Target, an Hpt domain-containing protein from Devosia: MTEPVPFEITMAALREHFTTRARSEGEELKLLAGTVVVDETALKRIRRIAHSLAGAAAIFGMPAVSTEAADLEEAIVDGAPENDIASQSTLLADRLTNLGSCQPA

Starting nanobody, numbered sequentially like the target: QVQLQESGGGLVQAGGSLRLSCKASGITSRDLIMTWYRQAPGKERELVALITYSGFTDTVDSVKGRFTISRDNVQNTVYLEMNNLKPEDTAVYYCNAISPKKPAEYWGQGTQVTVSS

Folding the sequences together gives this model.
């Protein structure tokens, strides 16, 4: 049995990995939001991104991301107008691409 | 007390497949992040894949599309399905569990994977 790796080092590395992935998904989400009105495949991808972030972001210290992603997923499940989904997707994308900023949400 | 036990390692030819298992005992925690790491000879330990209790998964770019992480909540087991294996995947693979809220971190003992060319 080796000495345990300090929790804080491990958690920081996982958070950095998540943050990098989340910024990339934010860039993708910006593009998808522009096509959701005309592309049903974009809606499915948006829902998958939202579901994934809603389940994980709070664990990594980003509860606003989890809340916004859950709201977006619910809007899609409830059949909200595609323009509303595009607007919510754009807002979430802006938050994701700004992760690591000192700016409050 | 949480204990992690890896299994499923071994020798495989390039292009082959293996499925690693990490059975966790002493937990049913809903806050665990489960992770696979690997360490090749002469290299530092590196992240391979993670799965959260909520089902979020991610893999590093070098194995994306070839490795899949999954979980069986009934058996408290995390899997790493490894496909299209390459000699550079040769390493000791370690299971890790982290509980952010306690906080706590646990490691398995590792399982050797060797991919022959």

The site was mostly helical and largely hydrophobic. The nanobody's CDR3 lay against target Phe7, Thr10 and Met11, while Ile33 of CDR1 sat among target Met11, Leu14, Ile59 and Phe60. CDR2 covered target Phe18, Ser52, Gly55 and Ala56 and the polar pair His17 and Arg21. All structures and effects here came from comparing computed models, and none was measured.

The first mutant, Thr35 to Met with Ser54 to Tyr, ranked far worse than the start. Ser54 had hydrogen-bonded to the backbone of target Gly55, and Thr35 had grazed target Leu14. The larger side chains may have crowded the interface, but the mutant could not be placed reliably.

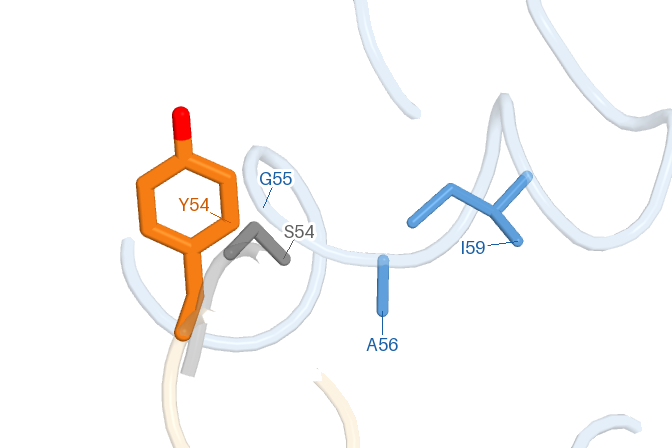
Ser54 to Tyr near target Gly55, Ala56 and Ile59, with the old side chain gray, the new one orange and target residues blue. Only one of the repeated predictions is pictured each time, with dashes for its possible hydrogen bonds; only those that persist from model to model count as bonds in the text.

Leu50 to Tyr with Tyr53 to Ser, both in CDR2, was predicted to be neutral and was not kept. Tyr50 rested against target Leu14, His17 and Phe60, where leucine had only brushed the first two, and Ser53 just reached target Ile59. Binder Pro100 lost target Met11, which may have offset the gain.

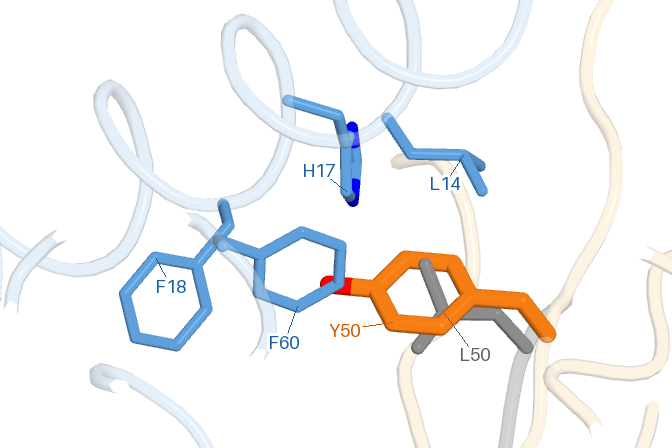
Leu50 to Tyr among target Leu14, His17, Phe18 and Phe60.

Asp58 to Thr with Ala104 to Val was expected to hurt. Asp58 had made a hydrogen bond to target His17 and a salt bridge to target Arg21, whereas Ala104 hardly met target Phe7. Removal of the charge is a plausible cause, though no dependable pose emerged to confirm it.

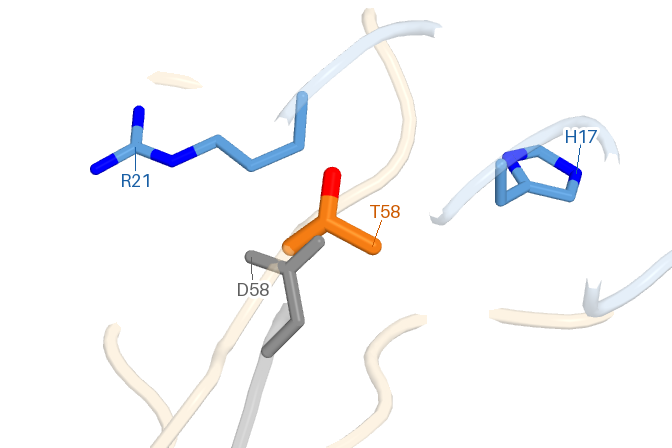
Asp58 to Thr beside target His17 and Arg21.

With Leu50 to Gln and Ile98 to His, predicted binding was greatly reduced. Ile98 had nestled against target Phe7, Thr10 and Met11, and Leu50 lay near target Leu14. The mutant's placement was uncertain, but both substitutions brought polar groups to a surface that probably prefers hydrocarbon.

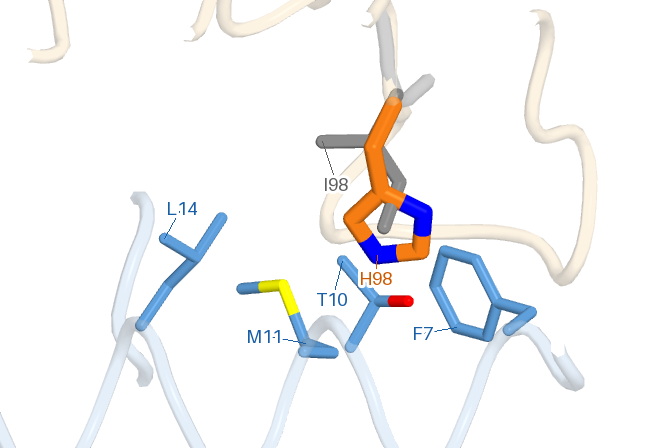
Ile98 to His, overlaid on the earlier pose, with target Phe7, Thr10, Met11 and Leu14.

Ile33 to Leu with Tyr53 to His ranked worse. Tyr53 had no stable partner, so suspicion falls on Ile33, whose branching may suit the patch around target Met11 and Ile59. The modelled complex was too uncertain to settle this.

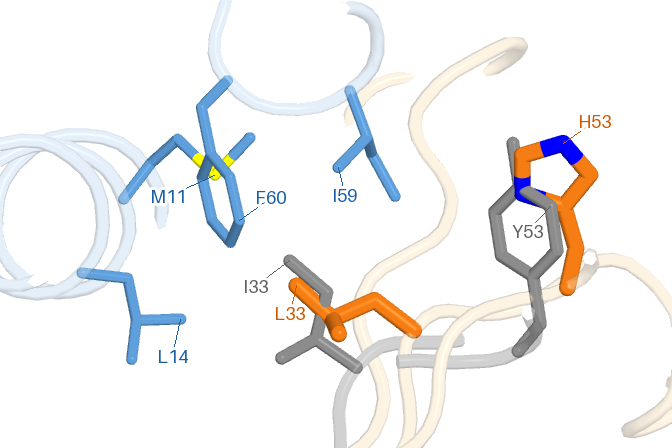
Ile33 to Leu and Tyr53 to His, with target Met11, Leu14, Ile59 and Phe60.

Pairing Tyr53 to Phe with Asp58 to Gly was predicted to be strongly deleterious, and gave no trustworthy pose. The first substitution removed only a hydroxyl. The second removed the side chain that held target His17 and Arg21 and may also have loosened the CDR2 backbone.

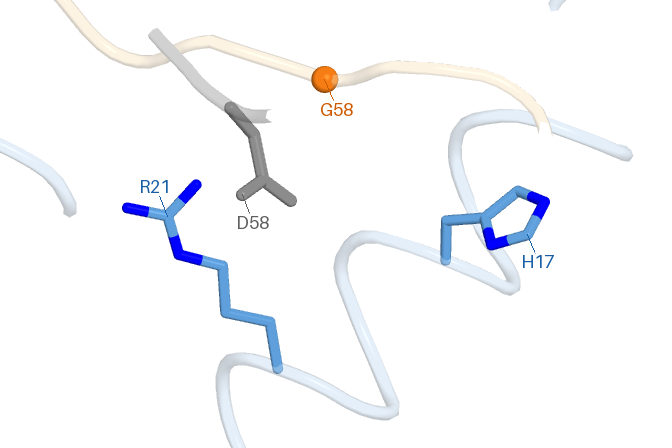
Asp58 to Gly beside target His17 and Arg21.

Leu50 to Ala with Ser99 to Asp ranked far worse. Leu50 had only skimmed target Leu14 and His17, and Ser99 target Phe7. With no reliable placement of the mutant, these light contacts do not explain so large a drop.

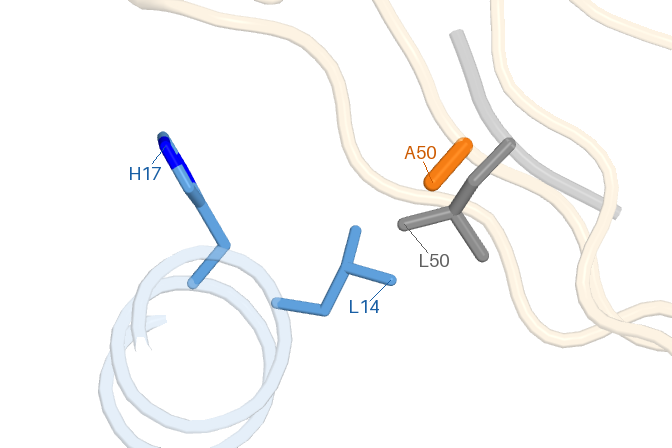
Leu50 to Ala near target Leu14 and His17.

Asp58 to Thr with Pro103 to Ser reduced predicted binding. Ser103 met target Phe7 as proline had. Thr58 still leaned on target Arg21 but lacked both the salt bridge and the hydrogen bond to target His17, suggesting that contact alone did not replace the carboxylate.

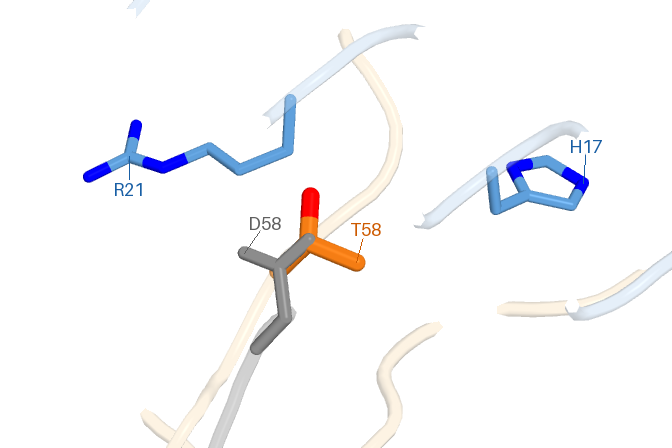
Asp58 to Thr with target His17 and Arg21.

Ser54 to Tyr with Ile98 to Thr ranked worse, leaving the start as the running best. Tyr54 stayed against target Gly55 without the backbone hydrogen bond, and the smaller Thr98 kept target Phe7 and Met11 but lost Thr10. Binder Leu50 gained target Leu14, while the salt bridge from Asp58 to target Arg21 disappeared.

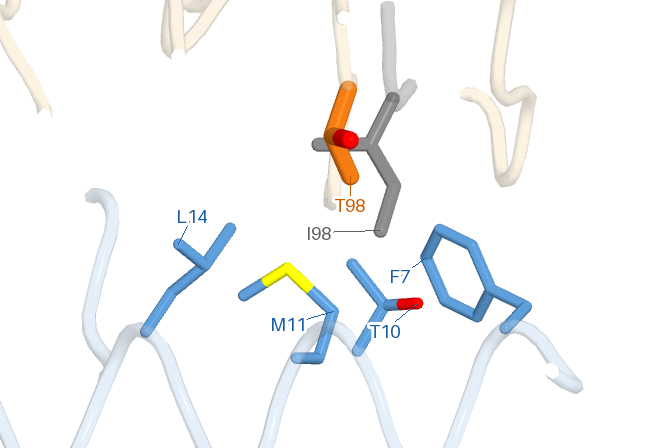
Ile98 to Thr among target Phe7, Thr10, Met11 and Leu14.

Ile98 to Leu with Glu105 to Gln was predicted to be beneficial and became the running best. Leu98 preserved the packing against target Phe7, Thr10 and Met11. Gln105 kept the hydrogen bond to target Thr10, added one to the backbone of target Val5 and reached target Phe7. An amide can donate a hydrogen bond to a backbone carbonyl, as a carboxylate cannot, which may explain the gain, although neither substitution was tested alone. Binder Leu50 also settled against target Leu14.

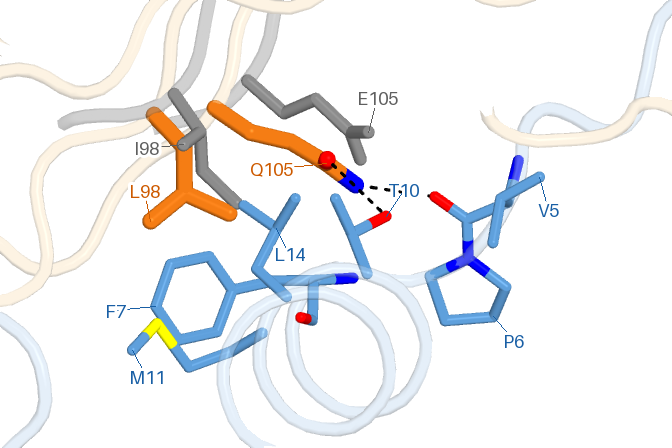
Glu105 to Gln and Ile98 to Leu, with target Val5, Phe7, Thr10 and Met11.

Adding Phe56 to Trp and Asn96 to His improved predicted binding, and both were carried forward. In the running best, Phe56 had touched target Phe18, Arg21 and Ala56. The larger indole reached target Ser52 and Phe60 too, probably filling the space between the helices better, while His96 only brushed target Thr10 and Leu14. Packing against target Leu14 passed from binder Leu47 and Leu50 to Leu98, and binder Trp107 lost target Pro4.

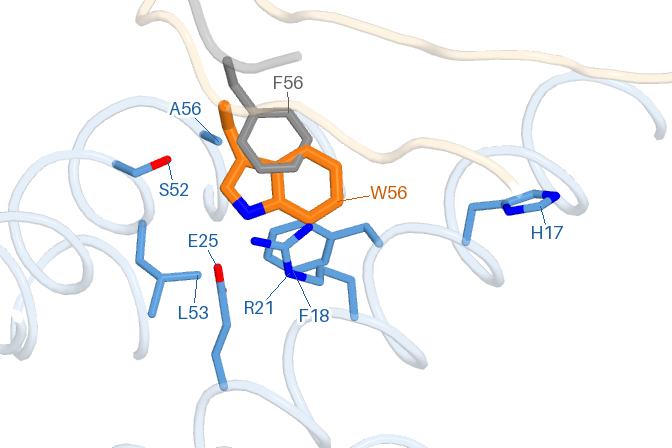
Phe56 to Trp among target Phe18, Arg21, Ser52 and Ala56.

Thr35 to Leu with Ala104 to Leu ranked far worse than the new running best. Leu35 pressed against target Leu14, and Leu104 stayed at the margin of target Phe7. Binder Ile33, Leu98 and Gln105 lost target Met11, Leu14 and Phe7 respectively, so the extra bulk may have displaced better-placed neighbours.

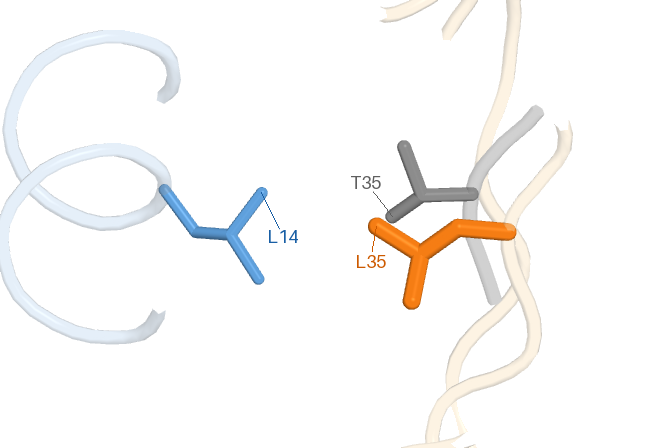
Thr35 to Leu beside target Leu14.

Trp56 to Glu with Leu98 to Val was expected to hurt severely. Glutamate replaced a broad ring with a charge beside target Phe18 and Phe60, and valine shortened a side chain that had spanned target Phe7 to Leu14. Two hydrophobic anchors were probably weakened together, though the new pose was unreliable.

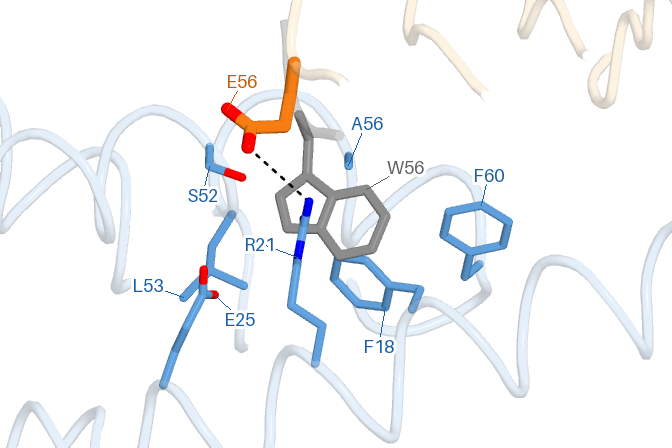
Trp56 to Glu with target Phe18, Arg21, Ser52, Ala56 and Phe60.

Asp31 to Asn with Pro100 to Phe was predicted to be deleterious. Asn31 gave up a faint contact with target Ile59, and Phe100 lay on that residue, whereas proline had lain on target Met11. Binder Leu50 gained target His17, but Gln105 lost target Phe7. In this mutant the larger ring merely traded one partner for another.

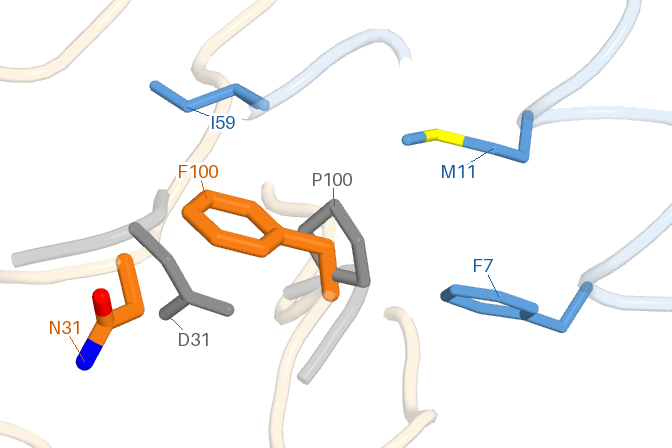
Pro100 to Phe and Asp31 to Asn, with target Phe7, Met11 and Ile59.

After Trp56 to Arg and Pro100 to Ile, predicted binding fell sharply, and no convincing pose was found. Arginine would sacrifice the indole's packing and put a positive charge near target Arg21. The effect of replacing the proline beside target Met11 could not be separated.

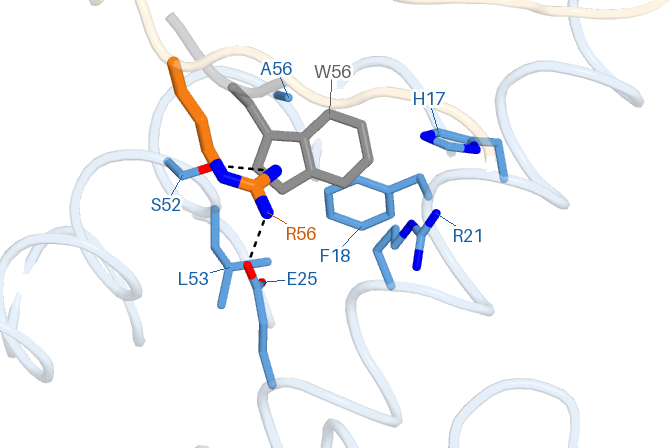
Trp56 to Arg with target Phe18, Arg21, Glu25 and Ala56.

Ile33 to Leu with Pro103 to Thr ranked worse. Thr103 retained target Phe7, but Leu33 held only target Leu14 and Phe60, losing Met11 and Ile59. Binder Trp56, Leu98 and Gln105 also lost target Phe60, Leu14 and Phe7 respectively. Both mutants carrying Leu33 had fallen behind, suggesting that shape mattered here as well as hydrophobicity.

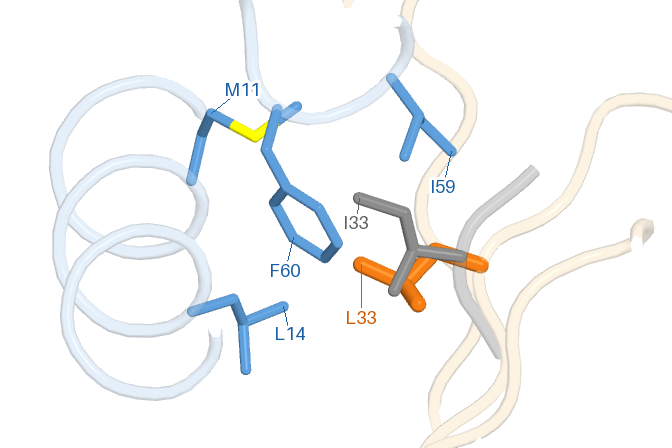
Ile33 to Leu among target Met11, Leu14, Ile59 and Phe60.

Pro100 to Phe with Ala104 to Val ranked better and became the running best. This time Phe100 kept target Met11 and extended to target Leu14, Arg15 and Phe60, while Val104 remained peripheral. Binder Arg45 gained target Val5 and Leu50 gained target Leu14 and His17, although Ile33 and Gln105 lost packing with target Met11 and Thr10 respectively. Burial of the ring plausibly helped, but Phe100 had ranked worse alongside Asn31, so any benefit seems to depend on the accompanying residues.

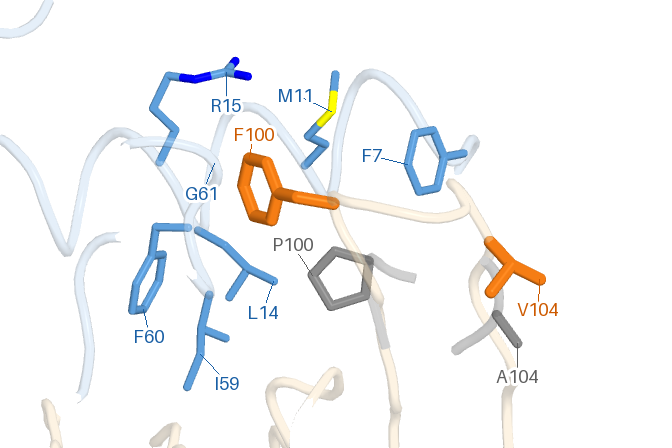
Pro100 to Phe and Ala104 to Val, with target Phe7, Met11, Leu14, Arg15 and Phe60.

Leu32 to Phe with Tyr53 to Gly was expected to hurt. Both original residues had only grazed target Ile59, a contact that Gly53 kept and Phe32 did not. Target Leu14 gained binder Thr35 but lost binder Phe100, so an indirect shift of the loops is possible, though the contacts give no firm explanation.

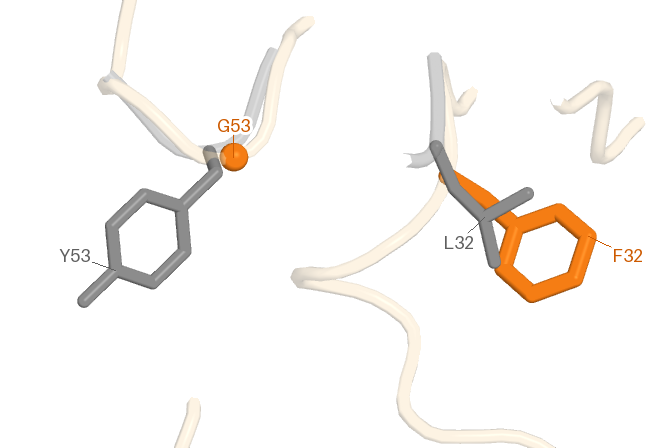
Tyr53 to Gly and Leu32 to Phe, with no target residue near enough to be drawn.

Asp58 to Asn with Gln105 to Ile was predicted to be strongly deleterious. Asn58 lost the hydrogen bond to target His17. Ile105 lay against target Phe7 and Thr10 but could not hydrogen-bond to target Val5 or Thr10. Binder Ile33 regained target Met11, while Arg45 and Leu50 lost their packing. Polar contacts at both ends of the site vanished together, which probably accounts for the drop.

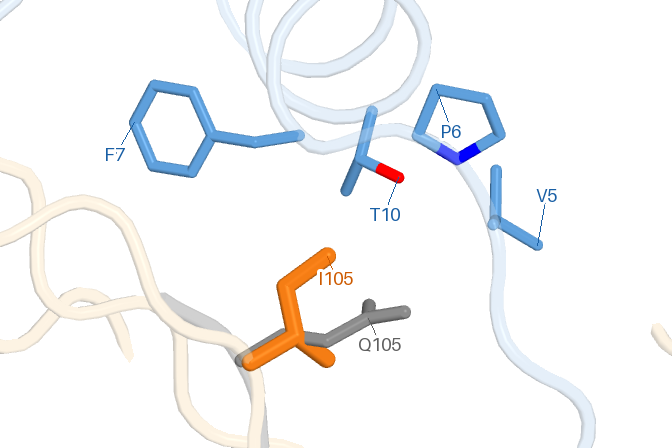
Gln105 to Ile, with the earlier binder overlaid on the new pose, near target Val5, Pro6, Phe7 and Thr10.

The best design overall combined Phe56 to Trp, Asn96 to His, Ile98 to Leu, Pro100 to Phe, Ala104 to Val and Glu105 to Gln. It ranked far better than the start, and its interface was predicted with confidence.

Final sequence: QVQLQESGGGLVQAGGSLRLSCKASGITSRDLIMTWYRQAPGKERELVALITYSGWTDTVDSVKGRFTISRDNVQNTVYLEMNNLKPEDTAVYYCHALSFKKPVQYWGQGTQVTVSS

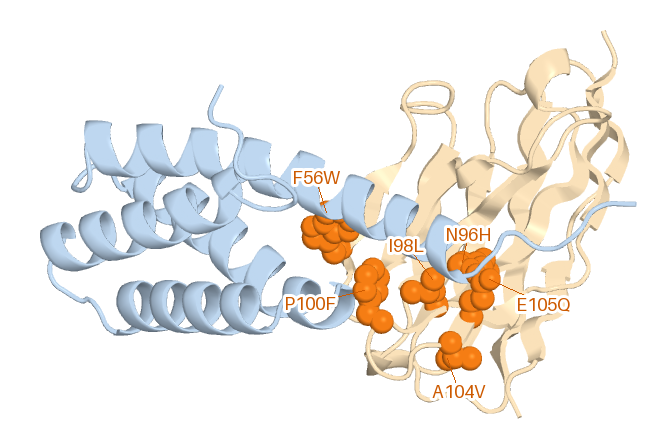
The final complex, with the target pale blue, the binder pale orange and side chains that differ from the start as orange spheres.

Because substitutions came in pairs, preferences at single positions remain inferences. The predictions favored a hydrophobic centre on the binder: Ile33 against target Leu14, Ile59 and Phe60, a large aromatic at 56 between target Phe18 and Ala56, and leucine at 98 across target Phe7 to Leu14. Phe100 was favored together with Val104, when its ring reached target Met11 and Phe60. Around that centre they favored specific polar partners: Asp58 for target His17, Ser54 for the backbone of target Gly55, and Gln105 for target Thr10 and the Val5 backbone. They argued against charge at binder position 56, small or polar residues at 98, leucine at 33, added bulk at 35, and any substitution that gave up those outer hydrogen bonds.